Researcher: The target is an Azospirillum protein containing an antitoxin Xre/MbcA/ParS-like toxin-binding domain. Our starting design, a three-helix minibinder of 93 residues, lies against its C-terminal region and a stretch near the middle of its chain.

Target sequence: MSWDDFDTKRRARKGAPSDEERRAAAEARANAEMARLCAAVFATGQGRELLVALRRRTKDRVLGPDASASALFHLEGQRQLVHAIETWTADGTRTDPSDLRAGLAGTD

Starting binder: SEKDKEDAKRYHAQNMKLLEMASQLVVKHGLLGTPEDAEIAALSEEHYQIGAVIESDGDVTEEEWAELAKILKAAQKRVKKAAIRLLEAIDAQ

Predicted starting complex, target first:
């Protein structure tokens, strides 16, 4: 039995993807696209500065003892969005420490 | 001289490559706001400003090319040290 015959038979046995599988694949593609976009924007010199500013307004902000519960919930939503941007940026960045180490070895 | 111009452009390109990778790693590894980030950011800004001078090519005198080559060679030592410190900070996580 050829590899092509085996593969064809196995795909026929497994059937078409479910609606759940299609939705998961679409979500994975959307997340990958967000990661690429965030890396393109925020893993740059100017993007880094913007992300620092966003962190200062959200993740690094401490509300005073008189802050309302609604202010706290609003800020937490903002923190979560900035955290998602940081996570997407990290996921979309392909550079790793070994690339920088190689670059250091290649300088005059 | 033509050698000084070539040297300045070579050092600038090498330094920019290191700084771009370092900037990406700062964000990737969650090191925004650290001393390592601040050092990389300052060197990156300096090299963007130098890049604008290099791109003005015809307005750069031979004496200015010689001085740029010296500045960029000295800056490369600072860039390499900052990159090594960043790698050490990443390893410490």
């Amino acid at each position: 039995m050829s590899w092509d015959d085996f593969d064809t038979k196995r795909r026929a046995r497994k059937g078409a993807p479910s609606d759940e599988e299609r939705r998961a694949a679409a979500e994975a593609r959307a997340n990958a696209e967000m990661a690429r976009l965030c890396a393109a924007v925020f893993a740059t010199g100017q993007g880094r500065e913007l992300l620092v500013a966003l962190r200062r307004r959200t993740k690094d902000r401490v509300l005073g003892p008189d802050a309302s519960a609604s202010a706290l919930f609003h800020l937490e939503g903002q923190r979560q969005l900035v955290h998602a941007i940081e996570t997407w940026t990290a996921d979309g960045t392909r550079t790793d420490p070994s690339d920088l180490r190689a670059g250091l070895a290649g300088t005059d | 001289s033509e050698k000084d111009k070539e040297d300045a452009k070579r050092y600038h390109a090498q330094n920019m490559k290191l700084l771009e990778m370092a900037s990406q790693l700062v964000v990737k590894h969650g090191l925004l706001g650290t001393p390592e980030d601040a050092e990389i950011a300052a060197l990156s800004e300096e090299h963007y400003q130098i890049g604008a001078v290099i791109e003005s090519d015809g307005d750069v005198t031979e004496e200015e090319w010689a001085e740029l080559a010296k500045i960029l060679k000295a800056a490369q030592k600072r860039v390499k040290k900052a990159a090594i410190r960043l790698l050490e900070a990443i390893d410490a996580q």

Modeller: All structures and binding outcomes here are computed, not measured. Binder helices 1 and 3 gather around the target's hydrophobic P97, L100 and L104, while the first loop and the start of helix 2 reach target R48. Each round changes the current lead, initially this design.

Researcher: What does L18F do in helix 1?

Modeller: Predicted affinity is lower. The leucine rests against target G103, L104 and T107. Phenylalanine keeps these and adds L100, but binder Q76 loses target T107 as binder I90 meets target P97. The ring may be bulky enough to disturb the neighbouring fit. L18 stays.

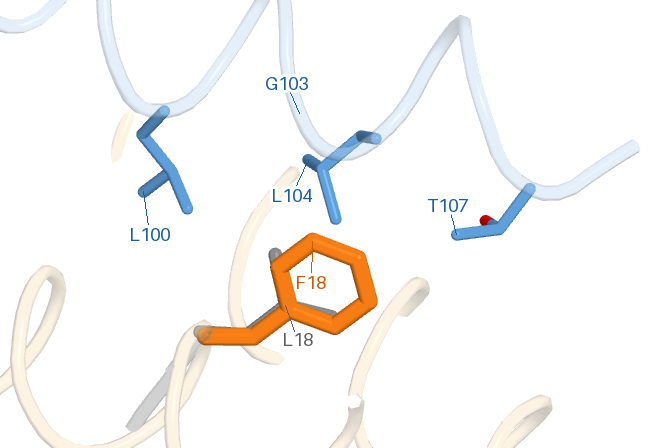
L18F beside target L100, G103, L104 and T107, with the old side chain gray, the new one orange and target residues blue. Dashes in these pictures mark polar contacts in a single prediction; a bond that most other predictions lack is treated as absent in the text.

Researcher: And Q14N, a turn earlier?

Modeller: The ranking is essentially unchanged. Glutamine only grazes target T107, and the shorter amide only grazes D108. Binder Q76 again loses target T107, so that loss alone probably doesn't explain the previous round. The mutation is not kept.

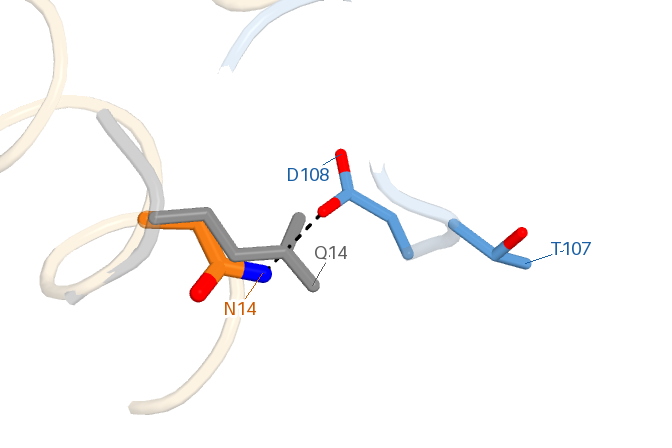
Q14N near target T107 and D108.

Researcher: How does Y11S fare, also in helix 1?

Modeller: Predicted affinity holds steady. Neither tyrosine nor serine makes lasting contact with the target, which may be why the ring is dispensable. The current lead stands.

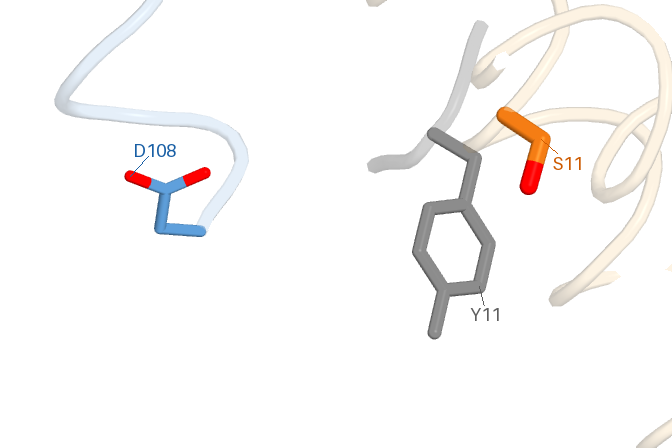
Y11S with target D108.

Researcher: What about I90E in helix 3?

Modeller: It ranks level with the current lead and is set aside. Isoleucine brushes target P97, whereas glutamate lies against it. The binder also repositions, with its Q24 and V27 trading target A43 and T89 for G92 and R36. The gains and losses seem to cancel.

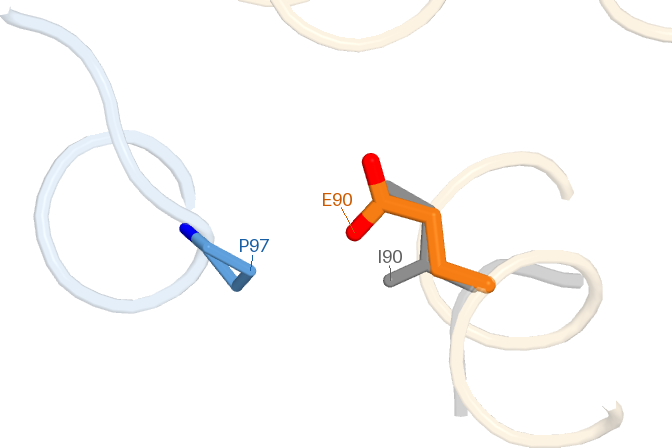
I90E near target P97, with the old binder laid onto the new pose.

Researcher: Suppose the same helix takes L87M+D91E?

Modeller: The modelled interface deteriorates, and neither is kept. Binder L87 touches target P97, L100 and R101. Methionine gives up P97, which binder I90 picks up, while glutamate preserves the aspartate's salt bridge to target R101. Branched leucine may fit better than flexible methionine, but the longer acid could also be responsible.

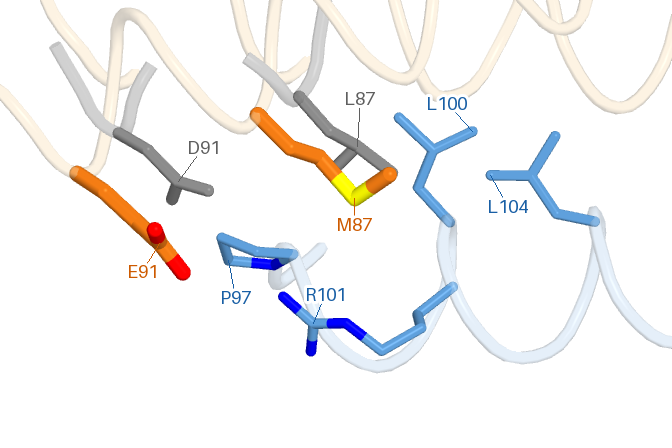
L87M+D91E beside target P97, L100, R101 and L104.

Researcher: What comes of L32W+L87Y, in the first loop and helix 3?

Modeller: That ranks far worse. Originally binder L32 nestles against target R48, L51, V52 and R55, and binder L87 against the patch around target L100. With both aromatics, the binder cannot be placed reliably, so there are no new contacts to explain the result. Both leucines remain.

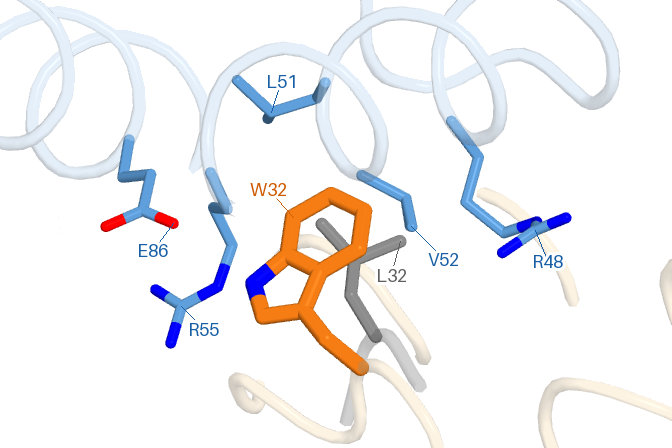
L32W with target R48, L51, V52, R55 and E86.

Researcher: And A83F+L87D, a turn apart in helix 3?

Modeller: Predicted affinity hardly moves, so the current lead stays. Phenylalanine keeps the alanine's partners, target L100 and L104, while aspartate loses P97 and only skims L100 and R101. The binder resettles toward target G92 and R36. The larger residue might compensate for the lost leucine, though neither mutation is isolated.

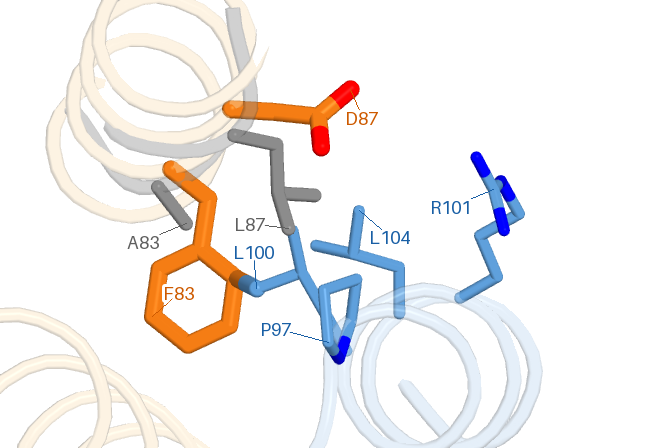
A83F+L87D near target P97, L100, R101 and L104, with the old binder overlaid on the new pose.

Researcher: How about R10Y+L87V, in helices 1 and 3?

Modeller: Predicted affinity decreases, and the pair is dropped. Binder R10 has a salt bridge to target D108, which tyrosine replaces with no lasting contact. Valine retains target L100 and R101 but misses P97, now touched by binder I90. Lost charge, shorter reach or both could be the cause.

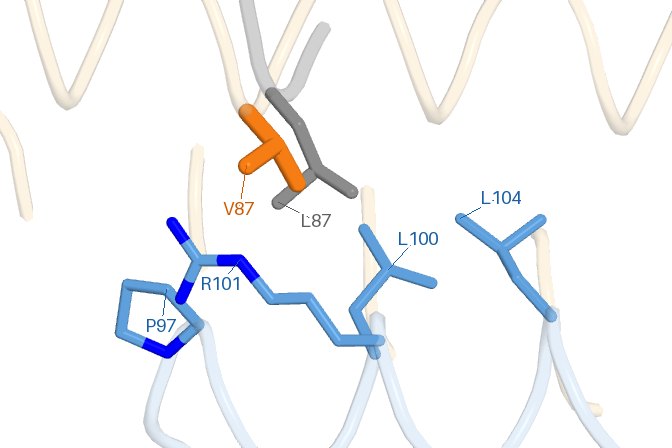
L87V beside target P97, L100, R101 and L104.

Researcher: What happens with Y11N+M21K in helix 1?

Modeller: The design ranks worse and is not adopted. Binder position 11 remains out of contact. Lysine has the same neighbours as methionine, target T95, D99 and L100, but forms no salt bridge with D99. A plausible cost is partly burying a charge beside a leucine, although Y11N may contribute.

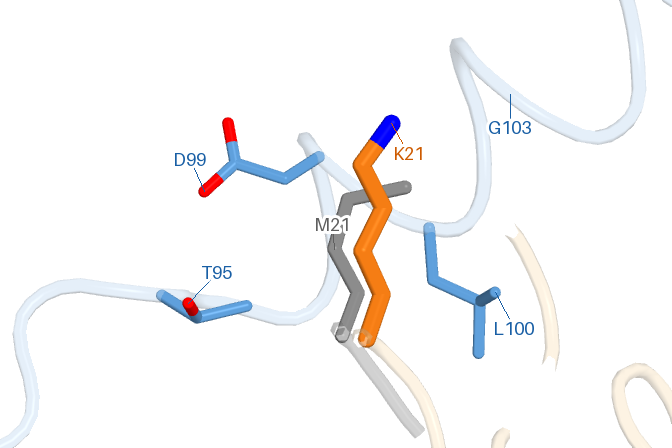
M21K among target T95, D99, L100 and G103.

Researcher: What does A41Q do in helix 2?

Modeller: The modelled interface is no better or worse. Alanine scarcely reaches target R48, and glutamine leans on it without a hydrogen bond. Extra contact with that flexible side chain apparently adds little, and A41 stays.

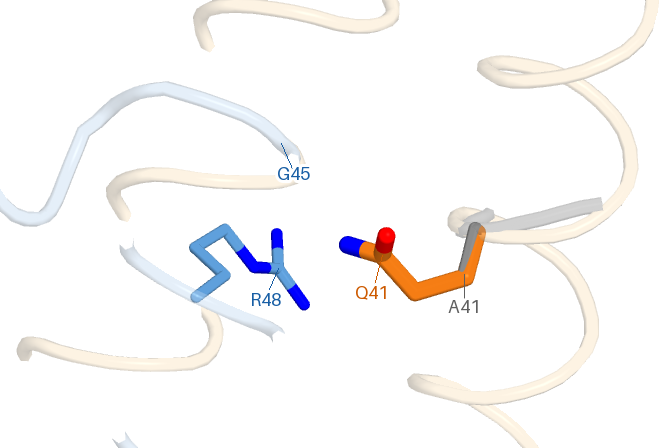
A41Q near target G45 and R48.

Researcher: Back in helix 1, what about Y11H?

Modeller: There is no real change in predicted affinity. Unlike the tyrosine, histidine hydrogen-bonds to target D108, and binder E45 no longer sits close to the like-charged target E49. A bond at the target's very end may gain little over bonding to water. The tyrosine is retained.

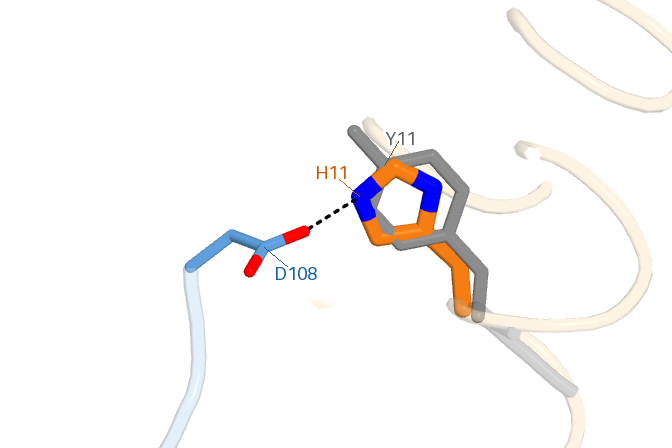
Y11H with target D108.

Researcher: And its neighbour, with R10I?

Modeller: It ranks alongside the current lead without replacing it. The salt bridge to target D108 disappears, and isoleucine finds no partner, again suggesting that D108 offers little. This also casts suspicion on L87V in the earlier pair, though isoleucine is an imperfect stand-in for tyrosine.

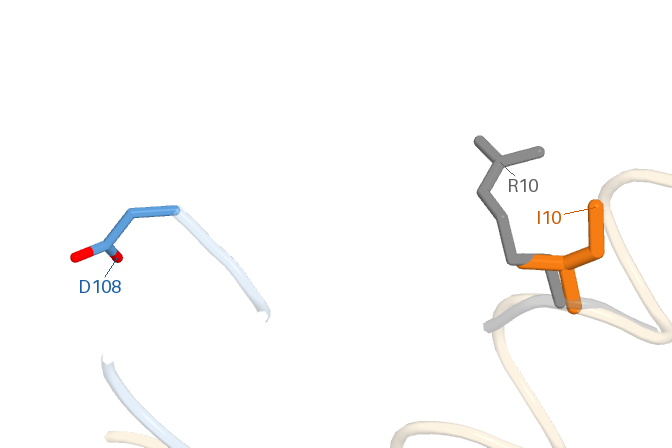
R10I with target D108.

Researcher: How does A41L+A83I fare, in helices 2 and 3?

Modeller: Predicted affinity is lower, so both alanines stay. Binder A41 sits just within reach of target R48, and binder A83 against target L100 and L104. The variant has no dependable placement, leaving the cause unclear. Size alone is a doubtful explanation, since phenylalanine is accommodated at 83 alongside L87D.

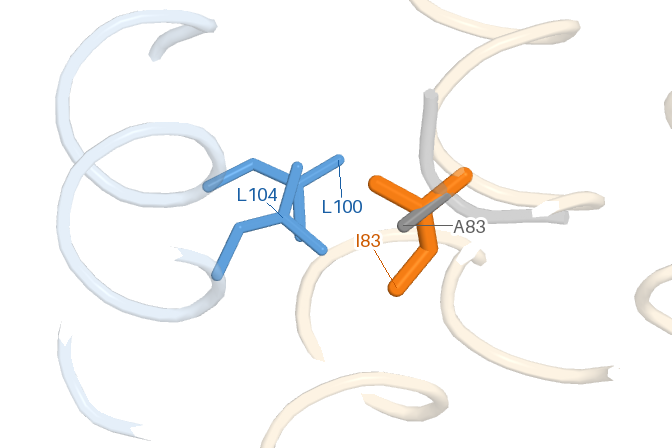
A83I beside target L100 and L104.

Researcher: What about L32F+L87Y, in the first loop and helix 3?

Modeller: The ranking stays level, and the pair is not kept. Tyrosine covers the leucine's partners, adds target L104 and hydrogen-bonds to the backbone of target P97 and R101. The binder moves, with its F32 meeting target R36 and A40 instead of the R48 patch, and its D37 losing the salt bridge to target R48. Since L32W+L87Y ranks far worse, tryptophan looks like the liability in that combination.

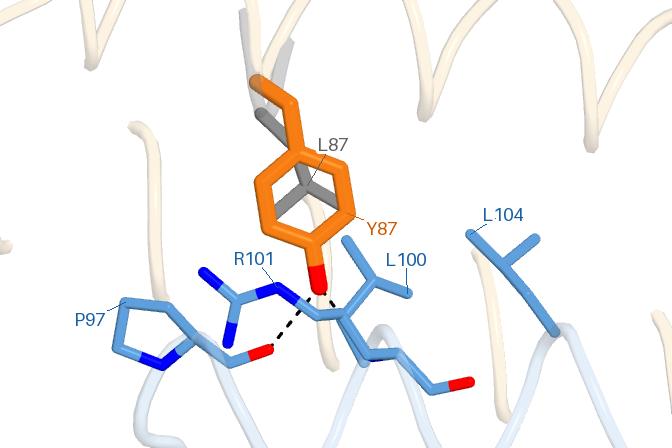
L87Y near target P97, L100, R101 and L104, with the old binder superimposed on the new pose.

Researcher: What does Q49E do in helix 2?

Modeller: Predicted affinity increases, and this becomes the current lead. Glutamine has no regular partner, but glutamate lies against target W3 and hydrogen-bonds to it. A carboxylate is a good acceptor for tryptophan's ring NH, which may help secure helix 2 against the target's N-terminal region. The binder also reorients. Its Q24 leaves target A43 for D91 and G92, bonding to the backbone of that aspartate, while its V27 and K28 lose a contact with target T89 and a bond to target T93, respectively.

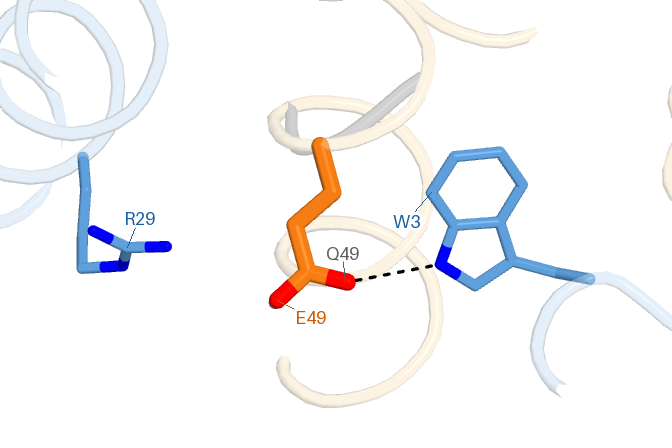
Q49E near target W3 and R29, with the old binder laid onto the new pose.

Researcher: On that background, what about I90L in helix 3?

Modeller: It ranks worse, so I90 stays. Both isomers only brush target P97, and the contacts don't account for the difference.

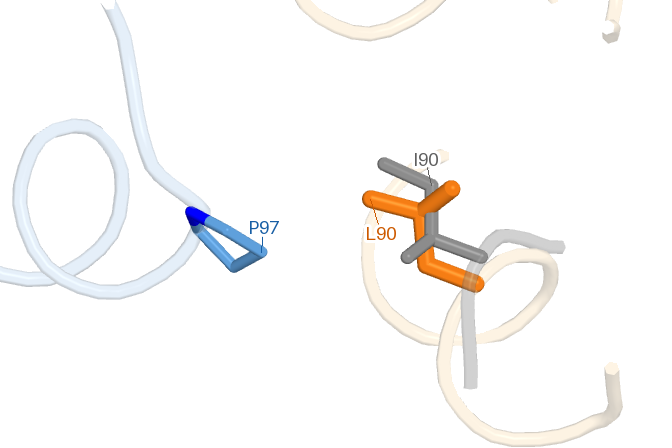
I90L beside target P97.

Researcher: And V53A in helix 2?

Modeller: The modelled interface deteriorates. In the current lead, valine sits against target W3 and R10, and alanine holds neither. The binder slips toward its starting arrangement, with its Q24 and V27 back at target A43 and T89. Valine's nonpolar bulk seems to support the placement that comes with Q49E, and it is retained.

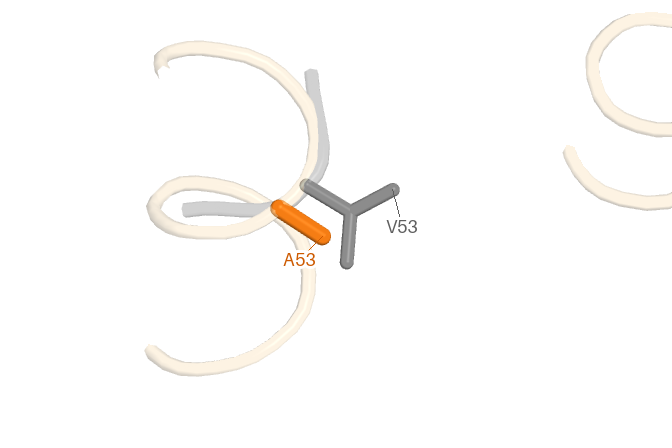
V53A with the old binder overlaid on the new pose and no target residue close enough to draw.

Researcher: How does L25V fare in helix 1?

Modeller: Predicted affinity is higher, and L25V joins Q49E in the current lead. Valine keeps the leucine's partners, target T95, D96, P97 and L100. Nearby, binder K28 regains its hydrogen bond to the backbone of target T93, and binder H29 meets target P97. The shorter side chain probably lets the helix settle closer while still covering the hydrophobic patch.

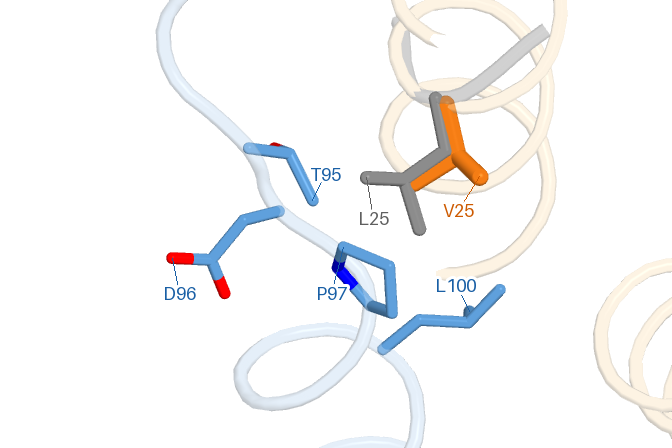
L25V among target T95, D96, P97 and L100.

Researcher: What comes of A52G+R85K, in helices 2 and 3?

Modeller: The modelled interface improves, and both are carried forward. Alanine presses against target E21 and A25, whereas glycine only skims those and A24. Binder V53 and E55 gain contact with target E21 and A24, respectively. Binder S56 loses its hydrogen bond to target E21, but binder D59 escapes that residue's like charge. Removing the methyl may ease the fit. Neither residue at binder position 85 engages the target, yet the paired mutations cannot be credited separately.

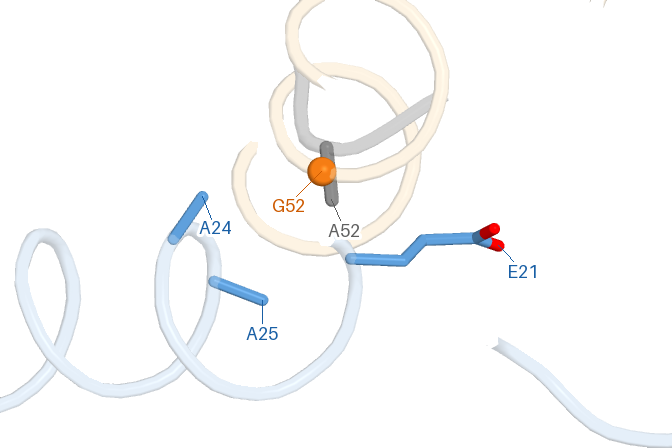
A52G beside target E21, A24 and A25.

Researcher: Which design is best overall?

Modeller: The one carrying L25V+Q49E+A52G+R85K, which ranks far better than the start and has a confidently predicted interface.

Final binder: SEKDKEDAKRYHAQNMKLLEMASQVVVKHGLLGTPEDAEIAALSEEHYEIGGVIESDGDVTEEEWAELAKILKAAQKRVKKAAIKLLEAIDAQ

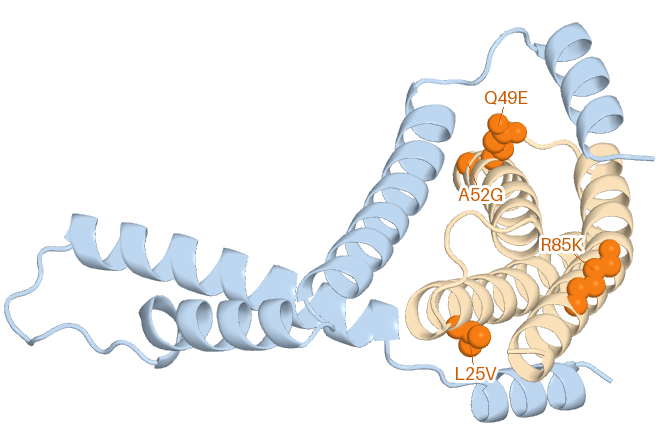
The final complex, with the target pale blue, the binder pale orange and side chains that differ from the start as orange spheres.

Researcher: What does this target want from a binder?

Modeller: The predictions favor well-fitted nonpolar side chains over target P97, L100 and L104, supplied by binder L18, M21, V25, A83 and L87. Leucine ranks better than phenylalanine at 18, and valine better than leucine at 25. The preferences at 21, 83 and 87 are less certain, because they come from paired mutations.

They also favor engaging target W3, with glutamate at binder position 49 and valine's bulk at 53. Binder L68 and I71 extend that surface over target F6, and glycine at 52 is favored together with lysine at 85. Polar contacts surround these patches in the final model: binder Q24 bonds to the target backbone, and binder D37, E45, E63, E64 and D91 pair with basic target residues, though their individual worth is untested.

The predictions argue against trimming binder V53 to alanine, putting leucine at 90 and, in the combinations tried, placing lysine at 21 or tryptophan at 32. They show little return from extra contacts with target D108 or R48, and favor side chains that let the binder sit against the W3 and L100 patches at once.